The surface this binder covers is mostly β-strand, bordered by helix and loops, and it mixes exposed aromatic and aliphatic side chains with polar ones. It belongs to a nuclear transport factor 2 family protein from Kitasatospora. The binder is a 92-residue minibinder that meets it with its first and fourth helices. Every structure and every effect on binding described here is computed by a prediction model, and none is measured.

Target sequence: MAHQDELSTVRAFVAAANRGDLAGLTAALAPDVRIDMAGAVQHGRDQVLRSFFVPWVVRVSGQYRETGIAHGEDGPTVFYRFETPTGLVEDLAYTYRVRAGAVVEIVGRFA

Starting binder: EEFSERLKRAFRRNRRRIIKAILFLFGLDDEDEAEDIVERIFRAKDEKDLERRVRRIIDEYFDENGDDADEDEKDSLYKMTVGFVRHQIERA

Backbone model:
Amino acid sequence: MAHQDELSTVRAFVAAANRGDLAGLTAALAPDVRIDMAGAVQHGRDQVLRSFFVPWVVRVSGQYRETGIAHGEDGPTVFYRFETPTGLVEDLAYTYRVRAGAVVEIVGRFA
Amino acid sequence: EEFSERLKRAFRRNRRRIIKAILFLFGLDDEDEAEDIVERIFRAKDEKDLERRVRRIIDEYFDENGDDADEDEKDSLYKMTVGFVRHQIERA
Repeated sequence: MAHQDELSTVRAFVAAANRGDLAGLTAALAPDVRIDMAGAVQHGRDQVLRSFFVPWVVRVSGQYRETGIAHGEDGPTVFYRFETPTGLVEDLAYTYRVRAGAVVEIVGRFA
Repeated sequence: EEFSERLKRAFRRNRRRIIKAILFLFGLDDEDEAEDIVERIFRAKDEKDLERRVRRIIDEYFDENGDDADEDEKDSLYKMTVGFVRHQIERA
């Protein structure tokens, strides 16, 4: 089913992030991926990895724990508790667009 | 309720989390430095003052650290920081 395939892709992406798996992150993101986090936009897989996921997730050993899902016209929104070993705790909501088994867009916000 | 009172309530309710979030966003190791930044931000009088304070803090941070950050990096940190603060007001 299309929804199950989309969530599968999203969950593989997040699991790779949680493991600090750069090869897995690269495989899960489309080359032209876009992230919009609270209005801060980054475009292209290399930029998104280098400027968002590596410094703010992988390098700090950040962990996303899924807390909910909502489906909408724009794609699934997955809710997370994000934590780091240094004691950061934030609730986040990421709305994903998936195409051909890869994430093409993430719109994130504080939840 | 006045904007400044909403900020003060948000800070009182979630002080530790807010300090840790600023520590994280700015990539700081020093919690006292993060706390100073938080106190400067959360003393804002209105939304324009909040934006002005955050922009100034970011400019000072990059100037002090000798970093040659491009404008996109500064703008991303600005938007993330303001977005975070607005969320704290909504949460409180």

At the outset, the binder's first helix lays Arg17, Lys20 and Phe24 against the target, while its fourth contributes Lys79, Met80, Phe84 and His87. This design is the current lead until a mutant beats it, and each mutant is built on whichever design leads at the time.

The first mutant combines Ala21Gln, Phe24Met and Lys79Gln. Ala21 grazes the target's Leu88 and Glu90, Phe24 rests on its Trp56, Phe82 and Leu88, and Lys79 lies against its Gly39 and Ala40. With these mutations, predicted binding suffers badly. The model cannot place the binder with confidence, so there are no new contacts to read and no way to single out a culprit.

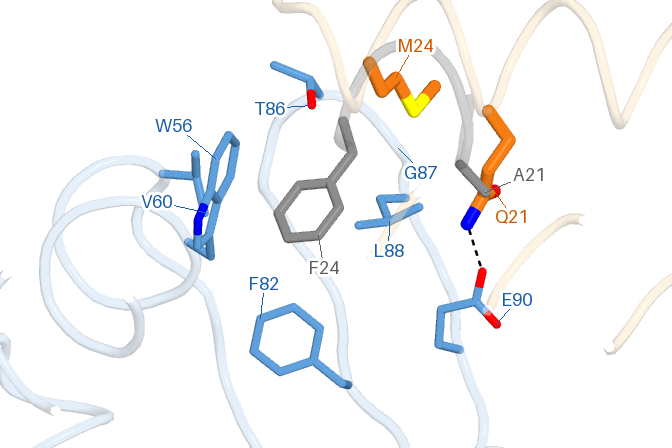
Phe24Met and Ala21Gln near the target's Trp56, Phe82, Leu88 and Glu90, with old side chains in gray, new ones in orange and target residues in blue. The close-ups each come from a single predicted structure, whose polar contacts are dashed; the discussion ignores those that don't recur across predictions.

Next come Phe24Ile, Lys79Ser and His87Leu. The first two revisit the same sites, while His87 sits against the target's Phe110 and Ala111 and hydrogen bonds to the Ala111 backbone. My guess from the prediction is that this set greatly weakens binding. Again no reliable pose emerges. Leucine cannot make histidine's side-chain hydrogen bond and serine has little of lysine's reach, so either might contribute.

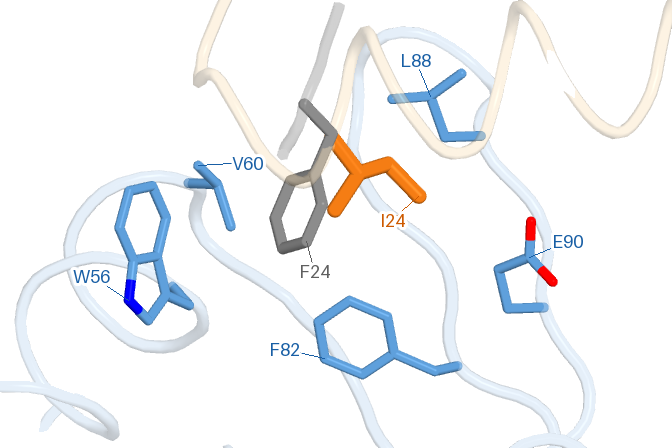
Phe24Ile beside the target's Trp56, Val60, Phe82 and Leu88.

Another mutant pairs Phe24Met with Phe84Leu, replacing the ring on the target's Trp56, Phe82 and Leu88 and the ring on its Glu90 and Phe110. Applied to this binder, the pair yields predicted binding about equal to the current lead's. Met24 keeps Trp56 and Leu88 and trades Phe82 for Val60, while Leu84 holds only Phe110. Both sites seem to accept nonaromatic hydrophobes, which suggests Phe24Met alone did not sink the first mutant.

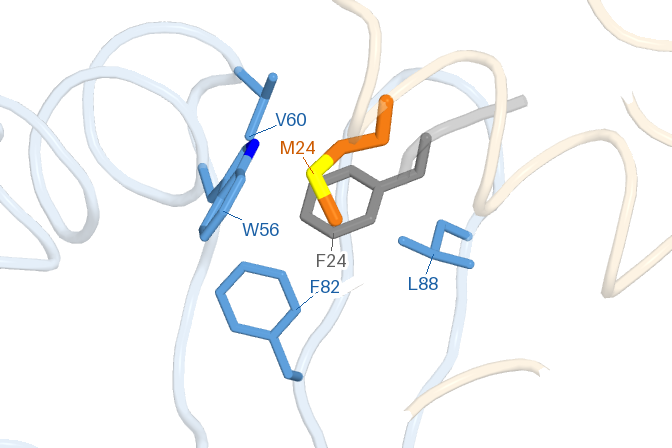
Phe24Met among the target's Trp56, Val60, Phe82 and Leu88.

Asp72Asn changes a residue in the fourth helix that has no consistent contact with the target. Against the current lead, it likely wins on binding. Asn72 hydrogen bonds to the target's Gln42. Swapping a carboxylate for an amide removes a charge and adds a hydrogen bond donor, either of which may suit a neutral glutamine neighbor. This mutant becomes the current lead.

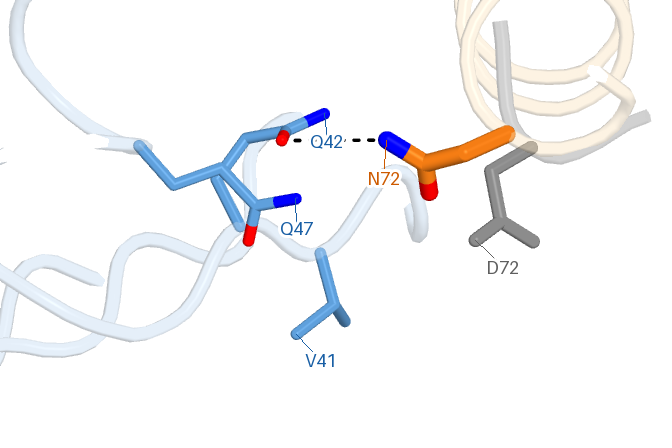
Asp72Asn near the target's Val41, Gln42 and Gln47.

Lys79Arg, Gly83Tyr and Phe84Asp all fall on the fourth helix. Lys79 lies along the target's Gly39 and Ala40, hydrogen bonding to the Gly39 backbone; Gly83 just brushes its Phe110; and Phe84 covers its Glu90 and Phe110. For this trio, modelled binding suffers severely, and the binder finds no convincing placement. Tyrosine may be too bulky for glycine's spot, and aspartate would put a negative charge beside Glu90, but the effects cannot be separated.

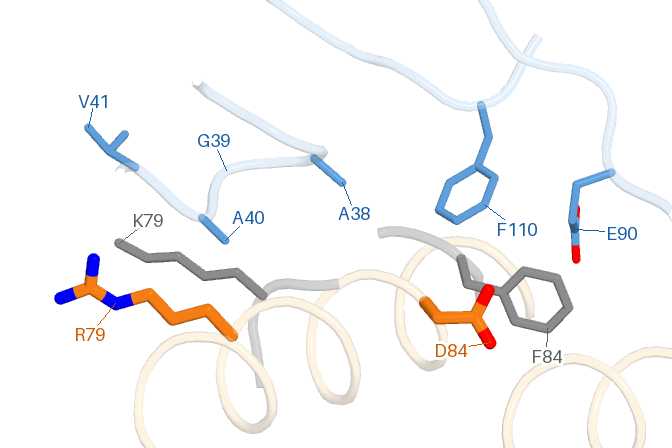
Lys79Arg and Phe84Asp with the target's Gly39, Ala40, Glu90 and Phe110.

Phe84Leu now appears alone, removing the ring that touches the target's Glu90 and Phe110. I expect it to leave binding essentially unchanged. Leu84 keeps Phe110 and lets go of Glu90, and elsewhere a backbone hydrogen bond appears between the binder's Leu25 and the target's Trp56. Leucine apparently supplies enough nonpolar surface, and the current lead stays.

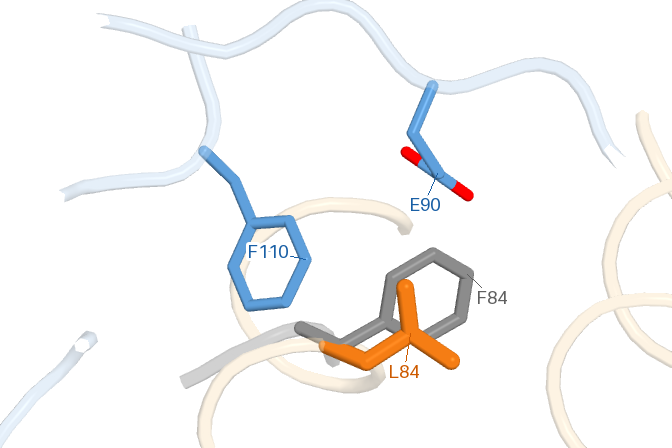
Phe84Leu next to the target's Glu90 and Phe110.

Leu25Ala and Asn72Phe alter a leucine that skims the target's Trp56 and the asparagine bonded to its Gln42. Together they yield a much looser binder in the prediction. Ala25 packs against Trp56 and Phe72 against Gln42, but the hydrogen bond at 72 is gone. The binder's Ser76 also loses its bond to Gln42, and Lys20 and Phe24 slip off the target's Gly87 and Phe82, respectively. Either mutation may have unsettled how the helices sit.

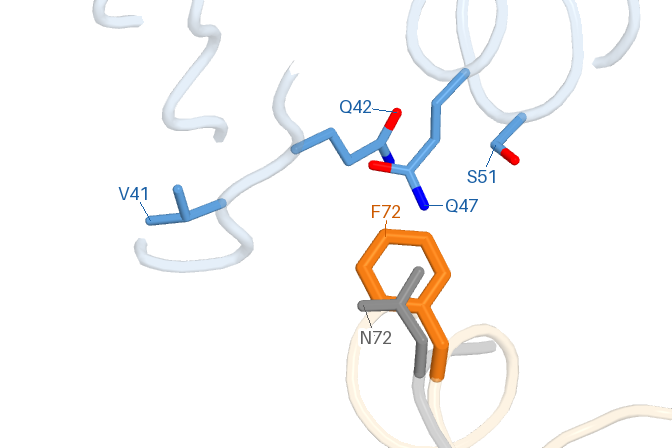
Asn72Phe near the target's Val41, Gln42, Gln47 and Ser51.

The next mutant carries Phe24Val and Gly83Ser. In the current lead, Phe24 touches the target's Trp56, Val60, Phe82 and Leu88, and Gly83 only grazes its Phe110. Against that lead, the pair likely wins on binding. Val24 keeps all but Phe82, while Ser83 packs against Phe110 and hydrogen bonds to the backbone of the target's Ala38. The binder's Lys20 adds contacts with Thr86 and Leu88, and its Leu25 gains the backbone bond to Trp56. A small hydroxyl reaching a backbone partner is an appealing explanation, though neither mutation is tested alone. Both carry forward.

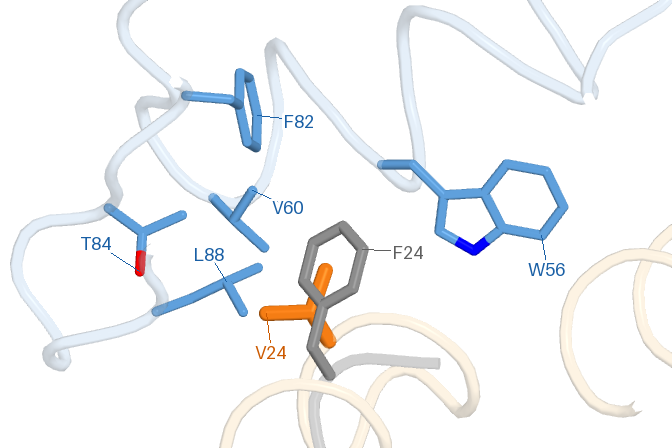
Phe24Val among the target's Trp56, Val60, Phe82 and Leu88.

Ala21Thr and Phe84Val put β-branched residues in place of an alanine that brushes the target's Leu88 and the phenylalanine on its Glu90 and Phe110. Here, predicted binding suffers. Thr21 only skims Leu88 and Glu90, and Val84 retains just Phe110. The binder's His87 loses its bond to Ala111, and Lys20 stops packing against Thr86. Valine may be too short for the site, and both newcomers are less comfortable in a helix.

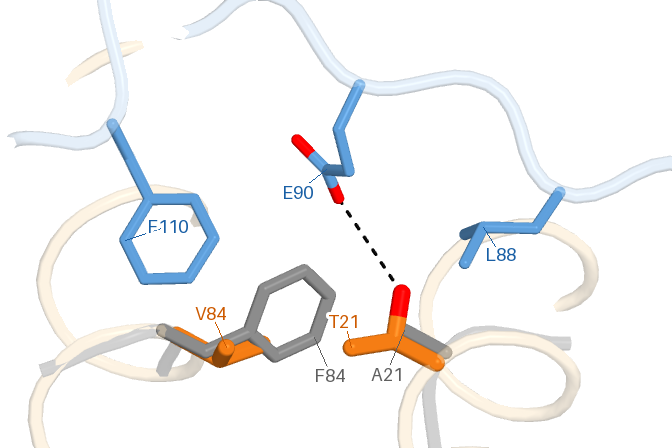
Phe84Val and Ala21Thr with the target's Leu88, Glu90 and Phe110.

Phe84Tyr adds a hydroxyl to the ring lying on the target's Glu90 and Phe110. My reading of the model is that binding stays about the same. Tyr84 keeps the packing and hydrogen bonds to Glu90, while the binder's His87 loses its bond to the Ala111 backbone. The gain and loss may cancel, and the mutation is not kept.

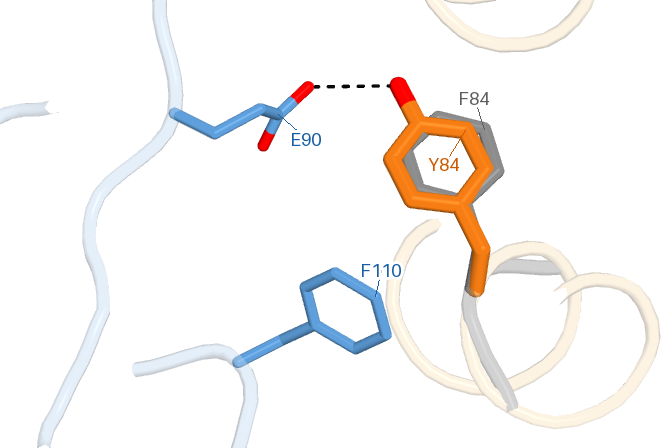
Phe84Tyr beside the target's Glu90 and Phe110.

Met80Ile changes a side chain nestled among the target's Met37, Ala40, Phe52 and Trp56. It yields a binder computed to be roughly equivalent to the current lead. Ile80 gives up Phe52, picks up Phe110 and keeps the rest. This greasy patch seems to accept either shape, and methionine stays.

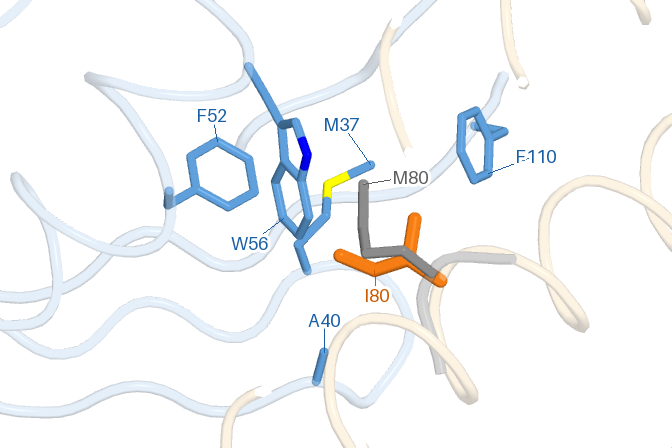
Met80Ile among the target's Met37, Ala40, Phe52, Trp56 and Phe110.

Leu25Trp enlarges a residue that packs against the target's Trp56 and shares a backbone hydrogen bond with it. Against the current lead, it likely loses on binding. Trp25 keeps both interactions and reaches Leu88, but the binder's Lys20 loses Leu88, and its Met80 shifts from Ala40 and Phe52 toward Phe110. The large ring seems to gain its contact at the expense of others.

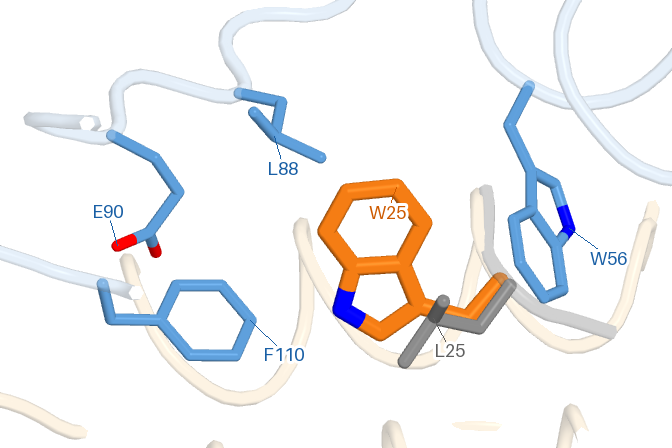
Leu25Trp with the target's Trp56, Leu88, Glu90 and Phe110.

Leu25Arg puts a charge in place of the same leucine on the target's Trp56. In this case, modelled binding suffers. Arg25 leaves Trp56 for a salt bridge with the target's Glu90. The binder's Arg17 pairs with Asp91 but also comes near the like-charged Arg81. Meanwhile Val24 loses Trp56, Lys20 loses Leu88 and Asn72 loses its bond to Gln42. The salt bridges apparently cannot repay the lost packing and hydrogen bonds.

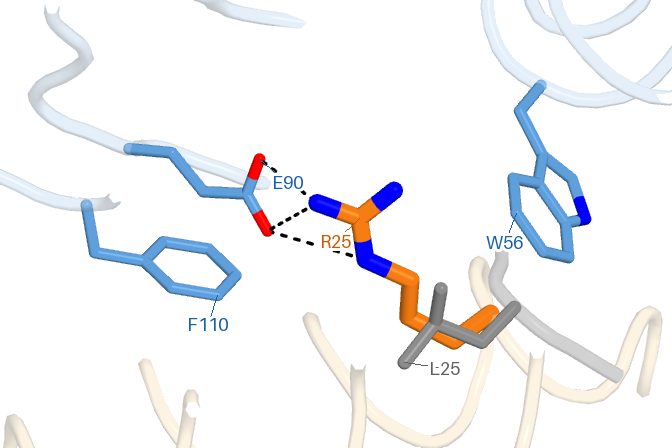
Leu25Arg with the target's Trp56, Glu90 and Phe110.

Lys20Met, Leu25Trp and Asn72Tyr come together. Lys20 hydrogen bonds to the backbone of the target's Thr86 and lies along Thr86, Gly87 and Leu88; Leu25 sits on its Trp56; and Asn72 bonds to its Gln42. My guess is that the combination weakens binding. Met20, with no amine to donate a hydrogen bond, keeps only Gly87. Trp25 moves to Leu88 and Phe110, and Tyr72 lies against Gln42 and Gln47. The binder's Val24 loses Trp56, and its Met80 loses Met37 and Ala40. Leu25Trp was already unfavorable alone, so the other two are hard to judge.

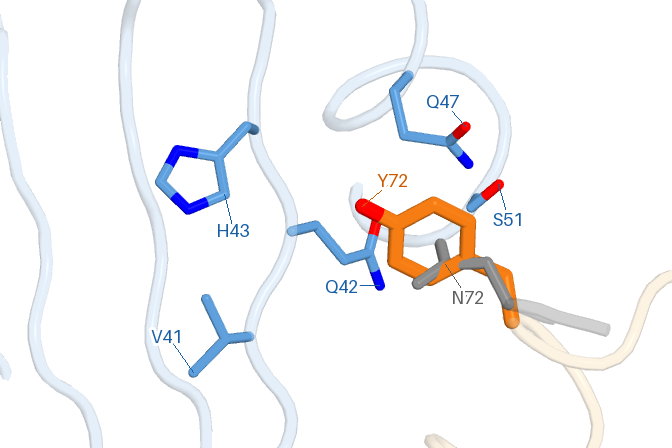
Asn72Tyr near the target's Gln42, His43, Gln47 and Ser51.

Another mutant combines Val24Phe, Leu25Trp and Phe84Met. Val24 touches the target's Trp56, Val60 and Leu88, Leu25 its Trp56, and Phe84 its Glu90 and Phe110. Applied to this binder, the three are predicted to loosen binding greatly. Phe24 reaches nothing that valine did not, Trp25 packs against Trp56 without the backbone bond, and Met84 holds only Phe110. Lys20 and Asn72 lose contacts too. Neighboring rings at 24 and 25 may crowd each other, though the contacts do not fully explain so large a drop.

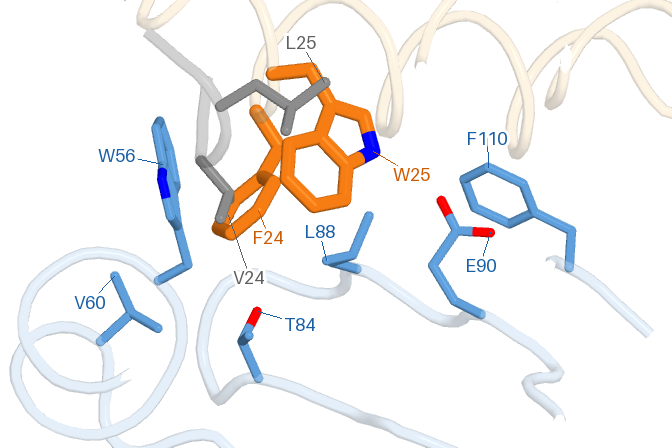
Val24Phe and Leu25Trp with the target's Trp56, Val60, Leu88 and Phe110.

Val24Trp, Asn72Leu and Phe84Tyr replace the valine on the target's Trp56, Val60 and Leu88, the asparagine bonded to its Gln42, and the phenylalanine on its Glu90 and Phe110. Against the current lead, this mutant likely wins on binding. Trp24 keeps valine's partners, extends to Phe82 and Phe110, and hydrogen bonds to the Trp56 backbone. Leu72 packs against Gln42 and Gln47, Tyr84 bonds to Glu90, and the binder's Arg17 gains a salt bridge with the target's Asp91. Leu25 and Met80 give up some packing.

Tryptophan's broad ring and hydrogen bond donor plausibly suit this hydrophobic patch. Phe84Tyr was neutral alone, which points toward the other two mutations or the combination, without isolating any. All three enter the new current lead.

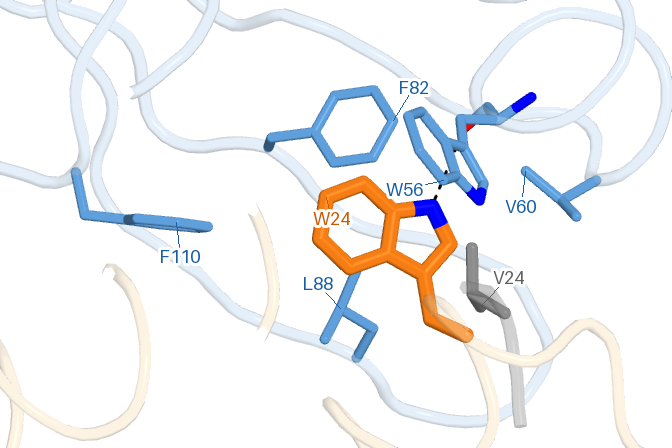
Val24Trp among the target's Trp56, Val60, Phe82, Leu88 and Phe110.

Leu72Ile and Tyr84Arg change the leucine on the target's Gln42 and Gln47 and the tyrosine that covers its Phe110 and bonds to its Glu90. With this pair, predicted binding is largely unaffected. Ile72 keeps only Gln47. Arg84 packs against both of tyrosine's partners and forms a salt bridge with Glu90, while the binder's Arg17 loses its own bridge to that glutamate. One arginine may simply take over from the other, and the current lead stands.

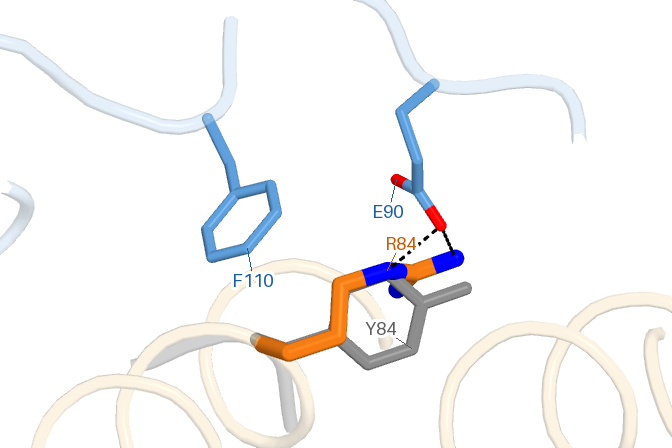
Tyr84Arg beside the target's Glu90 and Phe110.

Arg16Phe alters a residue in the first helix with no lasting target contact. I expect it to leave binding about where it is. Phe16 does not engage the target either, which probably explains the tie, and the mutation is not adopted.

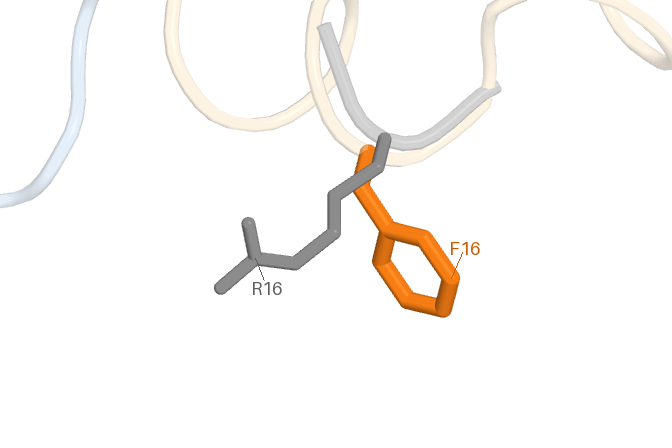
Arg16Phe, with no target residue close enough to be drawn.

The best design is therefore the mutant that brought in Val24Trp, Asn72Leu and Phe84Tyr. It differs from the start by Phe24Trp, Asp72Leu, Gly83Ser and Phe84Tyr. Its interface is modelled with confidence, and its predicted binding is far better than the starting binder's.

Final binder: EEFSERLKRAFRRNRRRIIKAILWLFGLDDEDEAEDIVERIFRAKDEKDLERRVRRIIDEYFDENGDDADELEKDSLYKMTVSYVRHQIERA

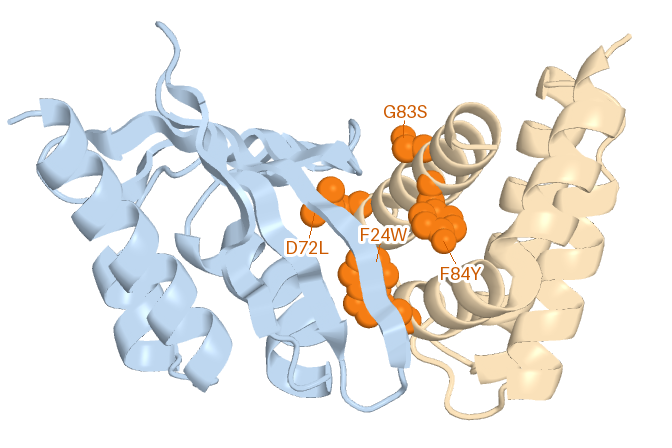
The whole final complex, with the target in pale blue, the binder in pale orange and side chains that differ from the start as orange spheres.

For this target, the predictions favor a hydrophobic center ringed by hydrogen bonds. Binder position 24 should cover the target's Trp56, Val60 and Leu88. Several hydrophobes serve there, and the best design's tryptophan also reaches Phe82 and Phe110. Position 80 takes methionine or isoleucine against the target's Met37 and Trp56. Position 84 suits a side chain long enough to lie on the target's Phe110, such as phenylalanine, leucine, tyrosine or arginine, the last two also pairing with Glu90.

Around that center, the favored design has Lys20, Ser83 and His87 bonding to the target's backbone at Thr86, Ala38 and Ala111, and Arg17 pairing with its Glu90 and Asp91. Position 72 fares well with a neutral, mid-sized residue beside the target's glutamines. Lys79 is safest left on the target's Gly39 and Ala40, since every mutant that changes it loses its pose, though always with other mutations present.

The clearest things to avoid are tryptophan and arginine at binder position 25, each predicted to weaken binding on its own. Aromatics at 72, tyrosine at 83, aspartate or valine at 84 and larger residues at 21 appear only in losing combinations, so the predictions argue against them less firmly.